# A helical minibinder against an archaeal YkgJ family protein

The surface this binder covers is mostly loop, with short stretches of helix alongside. It belongs to a YkgJ family cysteine cluster protein from Archaea and mixes tyrosines and prolines with charged side chains. All structures and binding effects here are model predictions, and experiments might show something different.

Target sequence: MELTEEDIRRIEKLGFKREGFTVTHADGRVTLKNVNGHCIFLDESTGKCTIYPHRPIGCRLYPIIYDEASGDVTVDPECPAAYTVSRKELEKARSKVLKLIKTIEREALARLRIHP

Starting binder sequence: NLNLSREELRKLFEEYYKEFEEEFGDAVKDGDEDEYRRFRRDFFLMFMNKYGKKMNKEQRKWFHEFYHEEFN

Modelled complex:
Amino acid sequence: MELTEEDIRRIEKLGFKREGFTVTHADGRVTLKNVNGHCIFLDESTGKCTIYPHRPIGCRLYPIIYDEASGDVTVDPECPAAYTVSRKELEKARSKVLKLIKTIEREALARLRIHP
Amino acid sequence: NLNLSREELRKLFEEYYKEFEEEFGDAVKDGDEDEYRRFRRDFFLMFMNKYGKKMNKEQRKWFHEFYHEEFN
Repeated sequence: MELTEEDIRRIEKLGFKREGFTVTHADGRVTLKNVNGHCIFLDESTGKCTIYPHRPIGCRLYPIIYDEASGDVTVDPECPAAYTVSRKELEKARSKVLKLIKTIEREALARLRIHP
Repeated sequence: NLNLSREELRKLFEEYYKEFEEEFGDAVKDGDEDEYRRFRRDFFLMFMNKYGKKMNKEQRKWFHEFYHEEFN
């Protein structure tokens, strides 16, 4: 899951260190760290997100995502609940997803400028 | 593997949902129907995280039908 700086700050306020839950990529984008093939915040014993009320914006929008290949907002076909997303829900979320992607891209470019 | 009948699996899902709603339901109590629908889907995905790999083919088929028709 790609993160905004606001997402990162919100999670840090819970007591987690940035380097403990993030992966910074060469293009300046930051994602949630995975452990054993799933999100670091997944509690395997309960199946629950341990930070559910404080989830990143992208997690709150999931399974609605931005598909870079098509350049459009779509439903993740890998999600077990993908079939539950109506066209109406997808269209209502479109502007939020596009705004999120613009924020992620802007912040990624800013990181590259600071760390050449 | 889950050794549960359809009725036992339904009951397990509904009991686990009740706990989830008690713990986190305040976040959506003043929300609209779309927010509440997303809250229920979040729970469905969490339930699949815990039990999805333990379901056989028949349980998985029934469970998706149950969710789509009765819970969503």

The binder has three helices. Helix 2 runs across the target, helix 1 lies near the target's K48 and Y52, and helix 3 meets its Y83 and T84. Each variant carries one mutation in the binder and is compared with the parent, the best design up to that point.

## Helix 1 and the target's K48

It seems that the E23F variant binds the target less strongly than the parent in the prediction. E23, in helix 1, forms a salt bridge with target K48, whereas phenylalanine finds no lasting partner. Elsewhere, binder N49 loses its packing on target L42 and its hydrogen bond to the G47 backbone, and binder H64 leaves target P80. The cost may therefore extend beyond the salt bridge.

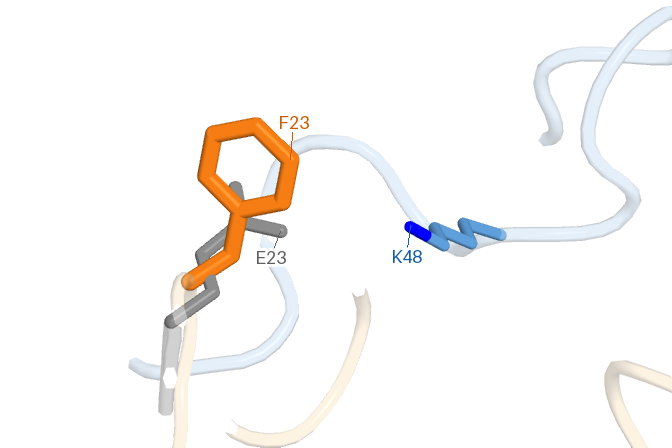
E23F beside target K48, with the old side chain in gray, the new one in orange and the target in blue. Throughout, dashed lines are the polar contacts of just the one model drawn; the discussion ignores those that don't recur across predictions.

After E23Q, the binder is predicted to bind much as before. Glutamine only grazes target K48, so this variant also gives up the salt bridge. That suggests the charge is dispensable, and that phenylalanine's trouble lies in its bulk or nonpolar character. The parent keeps E23.

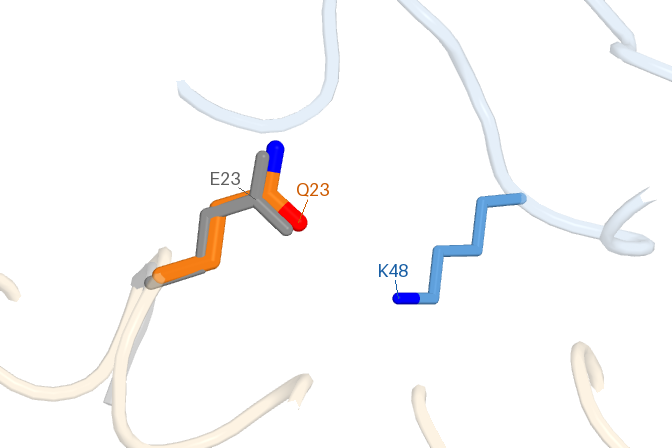
E23Q with target K48.

## The surface around the target's Y52

For M46L, the computed binding outlook is likely negative. M46, in helix 2, lies against target G47, K48 and Y52. The shorter, branched leucine keeps G47 and K48 but misses the tyrosine, and binder N49 loses its hydrogen bond to the G47 backbone. Reach may be what matters here.

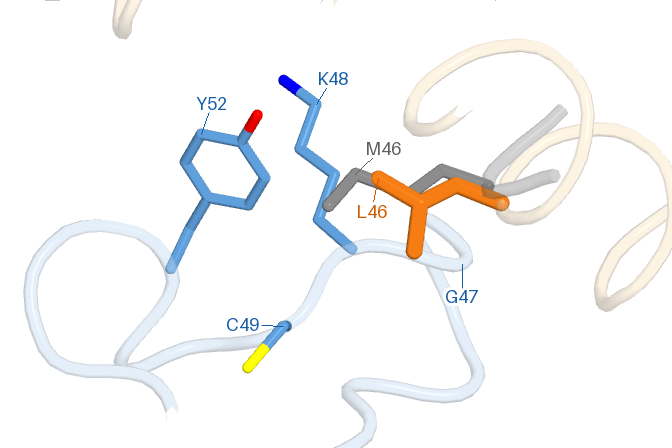
M46L with target G47, K48, C49 and Y52.

The M46F variant appears in the model to bind about as strongly as the parent. Phenylalanine preserves methionine's contacts and adds target C49, while binder F20 settles against target K48. This fits the idea that position 46 needs to reach Y52, although the extra contacts bring no clear gain and M46 stays.

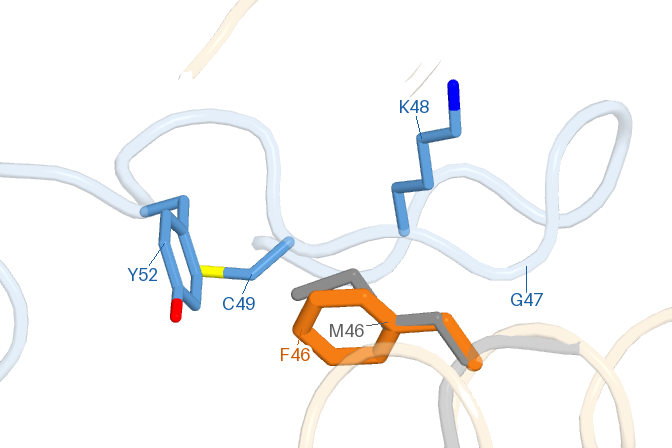
M46F with target G47, K48, C49 and Y52.

After A27L, the binder is expected to bind tighter. The small alanine in helix 1 has no consistent contact with the target, but leucine extends to target Y52 and P53. Both rings offer surface that suits an aliphatic side chain, and burying it plausibly explains the gain. A27L is carried forward in the new parent.

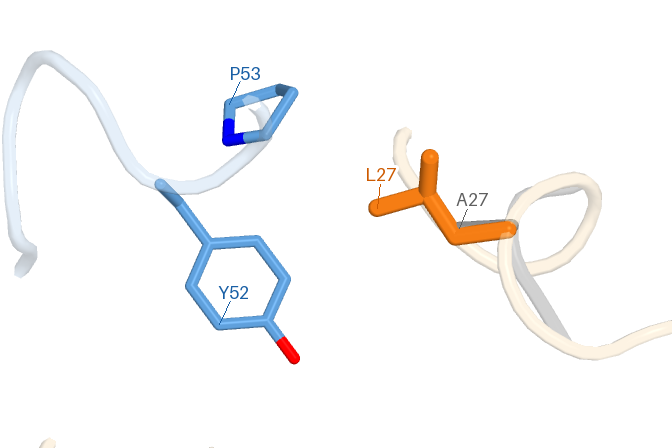
A27L with target Y52 and P53.

## The target's stretch from P80 to E89

The predicted outlook for R41Y is likely negative. R41, in helix 2, packs against target P63 and A81, hydrogen bonds to T84 and forms a salt bridge with E89. Tyrosine still hydrogen bonds to the T84 backbone and to E89, but it has no charge and leaves P63 and A81.

Binder R38 also loses a salt bridge with target E89 and ends up near the like-charged target R55. Binder L45 leaves target Y62 and C79, though binder M48 gains target P80. Arginine's combination of a flexible stem and a positive tip seems hard to replace.

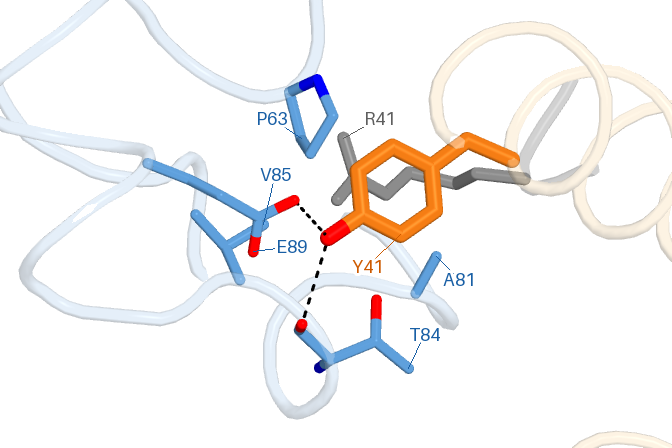
R41Y with target P63, A81, T84, V85 and E89.

It seems from the model that the F44H variant binds more strongly than the parent. In the parent, F44 of helix 2 touches only target A81. Histidine fits against P80, A81 and Y83 and hydrogen bonds to Y83, while binder M48 comes to rest on target P80.

A smaller ring with polar nitrogens probably suits this spot because it can both pack and hydrogen bond. The predicted gain comes despite binder F24, R38 and F39 losing contact with target P53, E89 and Y52, respectively. The parent now carries A27L and F44H.

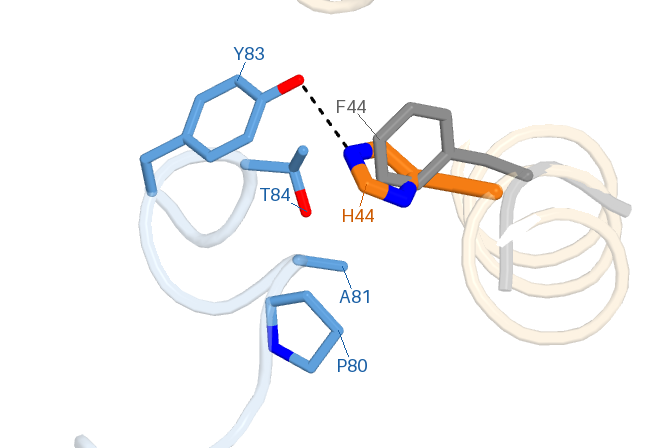
F44H with target P80, A81, Y83 and T84.

## The flanking helices

After Y17W, modelled binding is about the same. Neither tyrosine nor tryptophan at this helix 1 position makes a sustained contact with the target, so the larger ring has nothing there to cover. Binder F39 regains its packing on target Y52 without evident benefit, and Y17 remains.

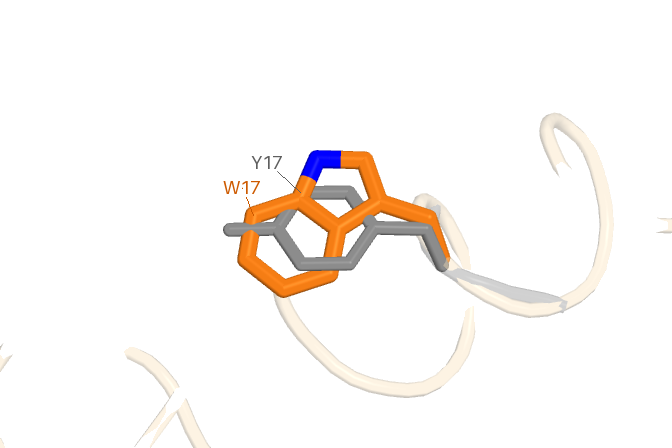
Y17W, with no target residue close enough to be drawn.

For H64D, the computed outlook is likely neutral. H64, in helix 3, leans on target Y83. Aspartate maintains that contact and adds a hydrogen bond to the same residue. A new hydrogen bond may gain little when both partners must give up water to form it. The parent keeps H64.

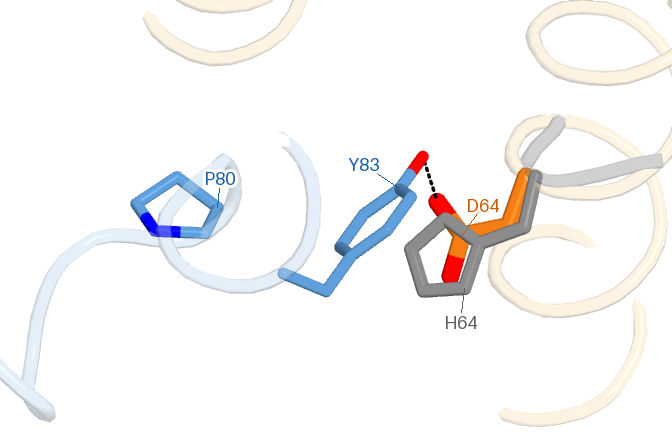
H64D with target P80 and Y83.

## Along helix 2

The R38Q variant is predicted to bind about as strongly as the parent. R38 now only brushes target R60 and E89. Glutamine hydrogen bonds to the backbone of target Y62, and binder L45 picks up target Y62 and P80. The contacts alone do not explain why these additions bring no advantage, and the mutation is not kept.

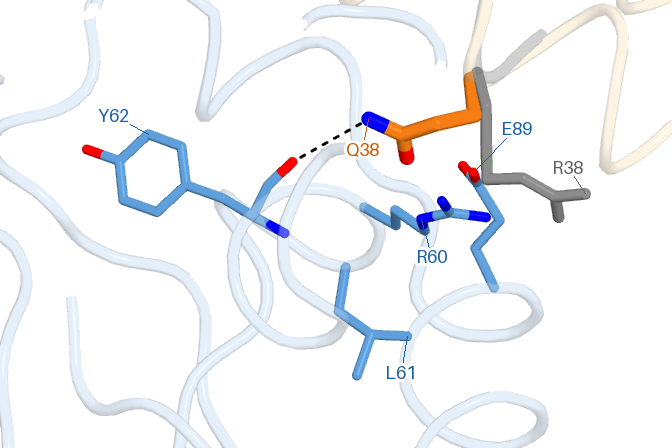
R38Q with target R60, L61, Y62 and E89.

After D42Y, the binder likely binds more loosely, according to the model. D42 packs against target Y52, hydrogen bonds to it and forms a salt bridge with target R55. Tyrosine packs on C49 and Y52 and hydrogen bonds to the C49 backbone, but forfeits both original polar interactions. Binder M46 also loses target Y52, while binder F24 gains target K48. A compact acid appears to serve this site better than a large ring.

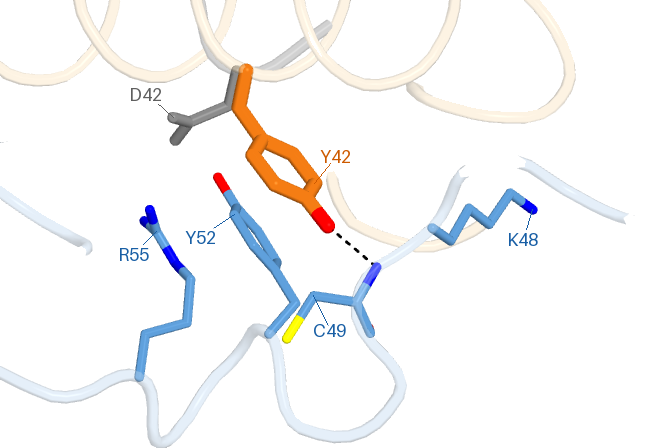
D42Y with target K48, C49, Y52 and R55.

The predicted outlook for N49L is likely neutral. N49 sits against target L42 and G47 and hydrogen bonds to the G47 backbone. Leucine retains the packing without the bond, and binder L45 gains target Y62. Either the bond is worth little or the nonpolar contact makes up for it. N49 stays.

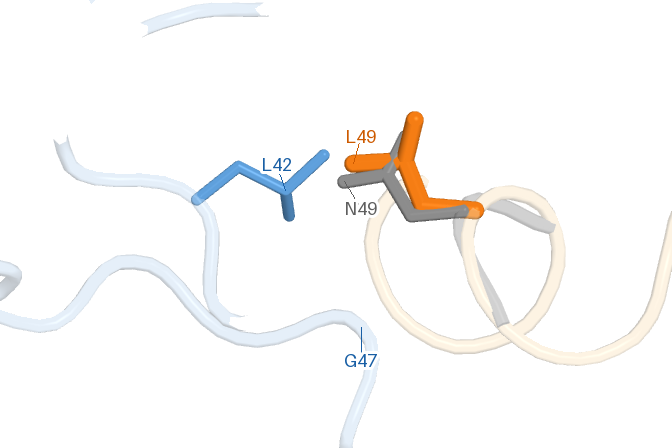
N49L with target L42 and G47.

It seems that the R37N variant roughly matches the parent in computed binding. R37 lies against target E89 without forming a salt bridge, and the shorter asparagine falls out of contact. This arginine apparently contributes little, unlike R41 one turn away. The parent is unchanged.

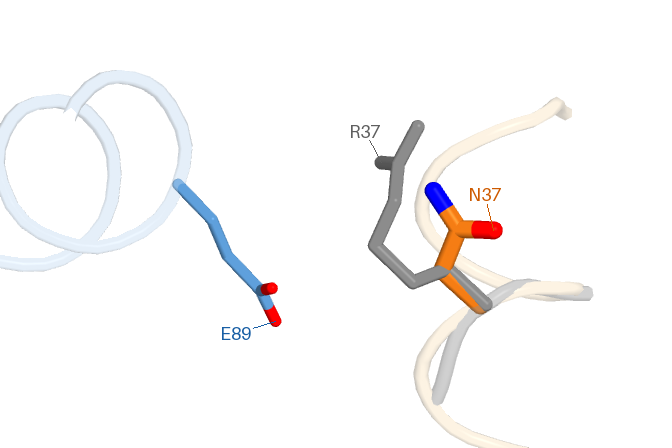
R37N with target E89.

After M48W, the binder is expected to bind as before. Methionine and tryptophan both rest on target P80, and binder F24 recovers its contact with target P53. The large indole finds no further partner, which may be why it offers no advantage. M48 is retained.

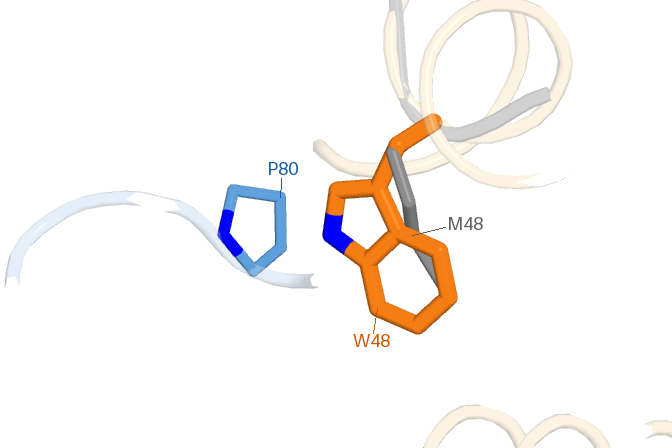
M48W with target P80.

For D34E, the modelled outlook is likely neutral. D34 forms a salt bridge with target K92, which the longer glutamate scarcely contacts. Binder R38 also comes near the like-charged target K96. Salt bridges at the edge of an interface compete with water, and this one seems to count for little. The parent keeps D34.

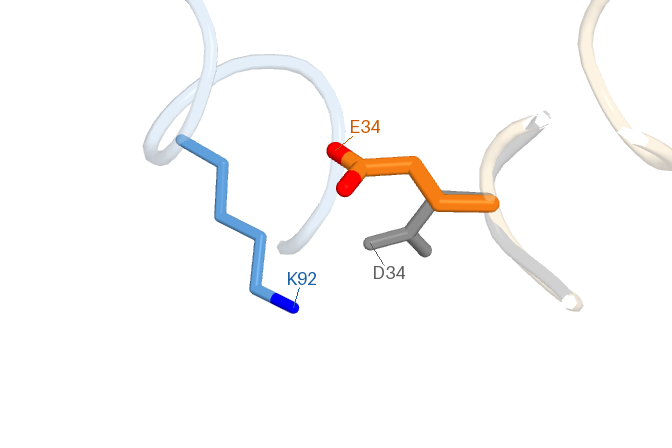
D34E with target K92.

The N49Q variant looks about as strong a binder as the parent in the prediction. Like leucine, glutamine keeps the packing on target L42 and G47 and drops the backbone hydrogen bond, and binder L45 again gains target Y62. Since polar and nonpolar replacements fare alike, the bond appears optional. N49 remains in place.

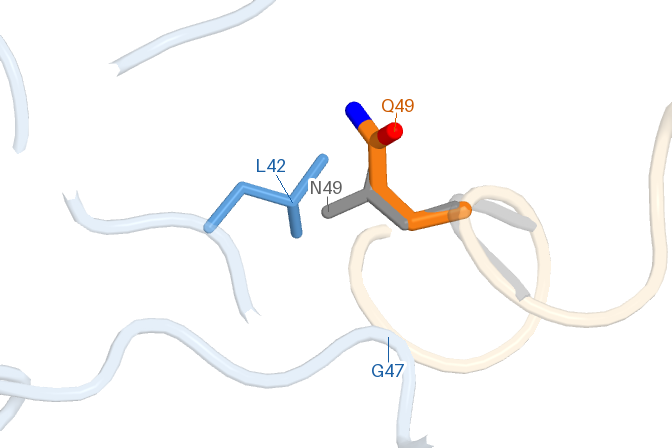
N49Q with target L42 and G47.

## Side chains near the target's K48 and Y52

After F20R, the binder is predicted to bind far more loosely. F20, in helix 1, makes only glancing contact with target K48 and Y52. Arginine presses against K48, bringing two positive charges together. Binder H44 loses target P80, and binder K50 loses its hydrogen bond to the target's S45 backbone.

New contacts from binder F24, R37 and F39, to target K48, T84 and Y52 respectively, do not compensate. Repulsion is a plausible cause, and removing the phenylalanine may also disturb the binder's own packing. A residue with little direct contact can thus still be costly to replace.

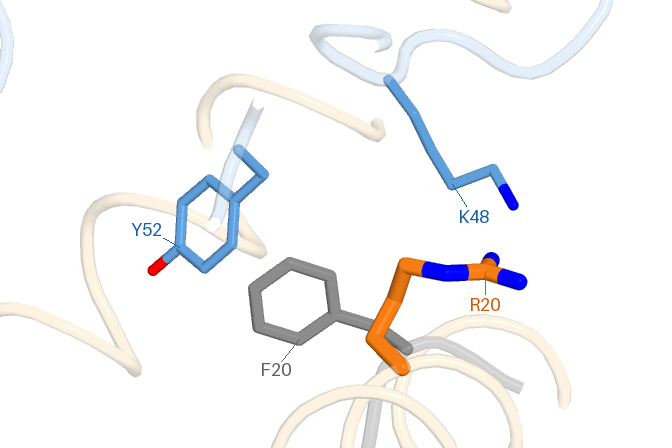
F20R with target K48 and Y52.

The computed outlook for F39Y is likely neutral. At this helix 2 position, both rings merely skim target Y52, and the added hydroxyl makes no hydrogen bond to the target. Binder F24 gains target K48 and binder R41 gains target A81, with no clear effect. F39 stays.

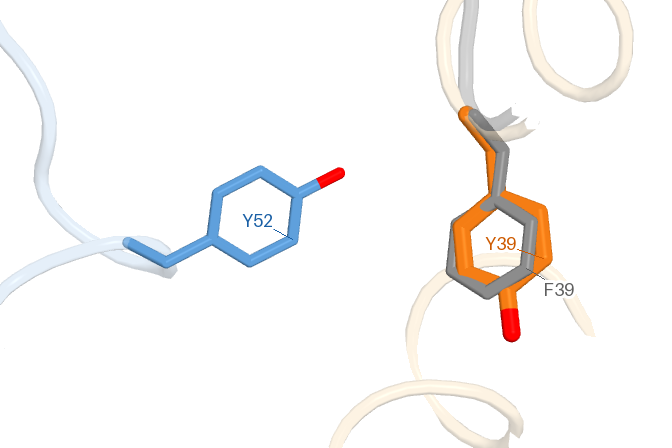
F39Y with target Y52.

## The interface as a whole

The best design carries A27L and F44H. Its predicted binding is far better than that of the starting binder, and its interface is modelled with confidence.

Final binder sequence: NLNLSREELRKLFEEYYKEFEEEFGDLVKDGDEDEYRRFRRDFHLMFMNKYGKKMNKEQRKWFHEFYHEEFN

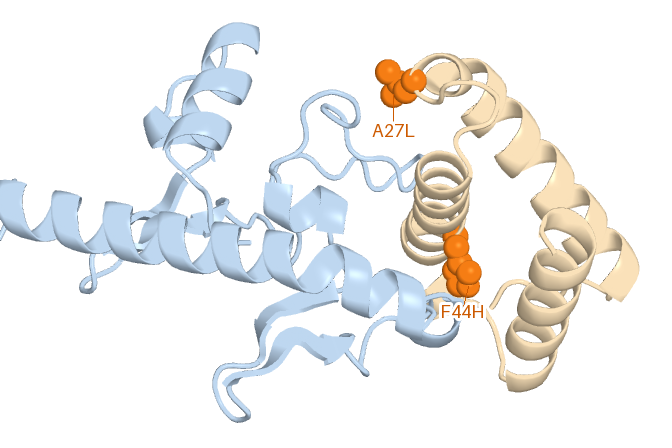
The final complex, with the target in pale blue, the binder in pale orange and the side chains that differ from the start as orange spheres.

The predictions favor a binder that engages two patches. Around target Y52, they favor leucine at binder position 27 to cover Y52 and P53, and a side chain at 46 that reaches Y52, as methionine and phenylalanine do. Aspartate at 42 completes this patch by pairing with target Y52 and R55. On the second patch, they favor histidine at 44 against target P80, A81 and Y83, and arginine at 41 to link target P63, T84 and E89.

Binder positions 17, 34, 37, 38, 39, 48, 49 and 64 tolerate the replacements tried, as does 23 with glutamine, and an added hydrogen bond or a larger ring there brings no predicted gain. The predictions disfavor phenylalanine at 23, leucine at 46 and tyrosine at 41 or 42. Most of all, they disfavor replacing F20 with arginine, which sets a positive charge beside the target's K48.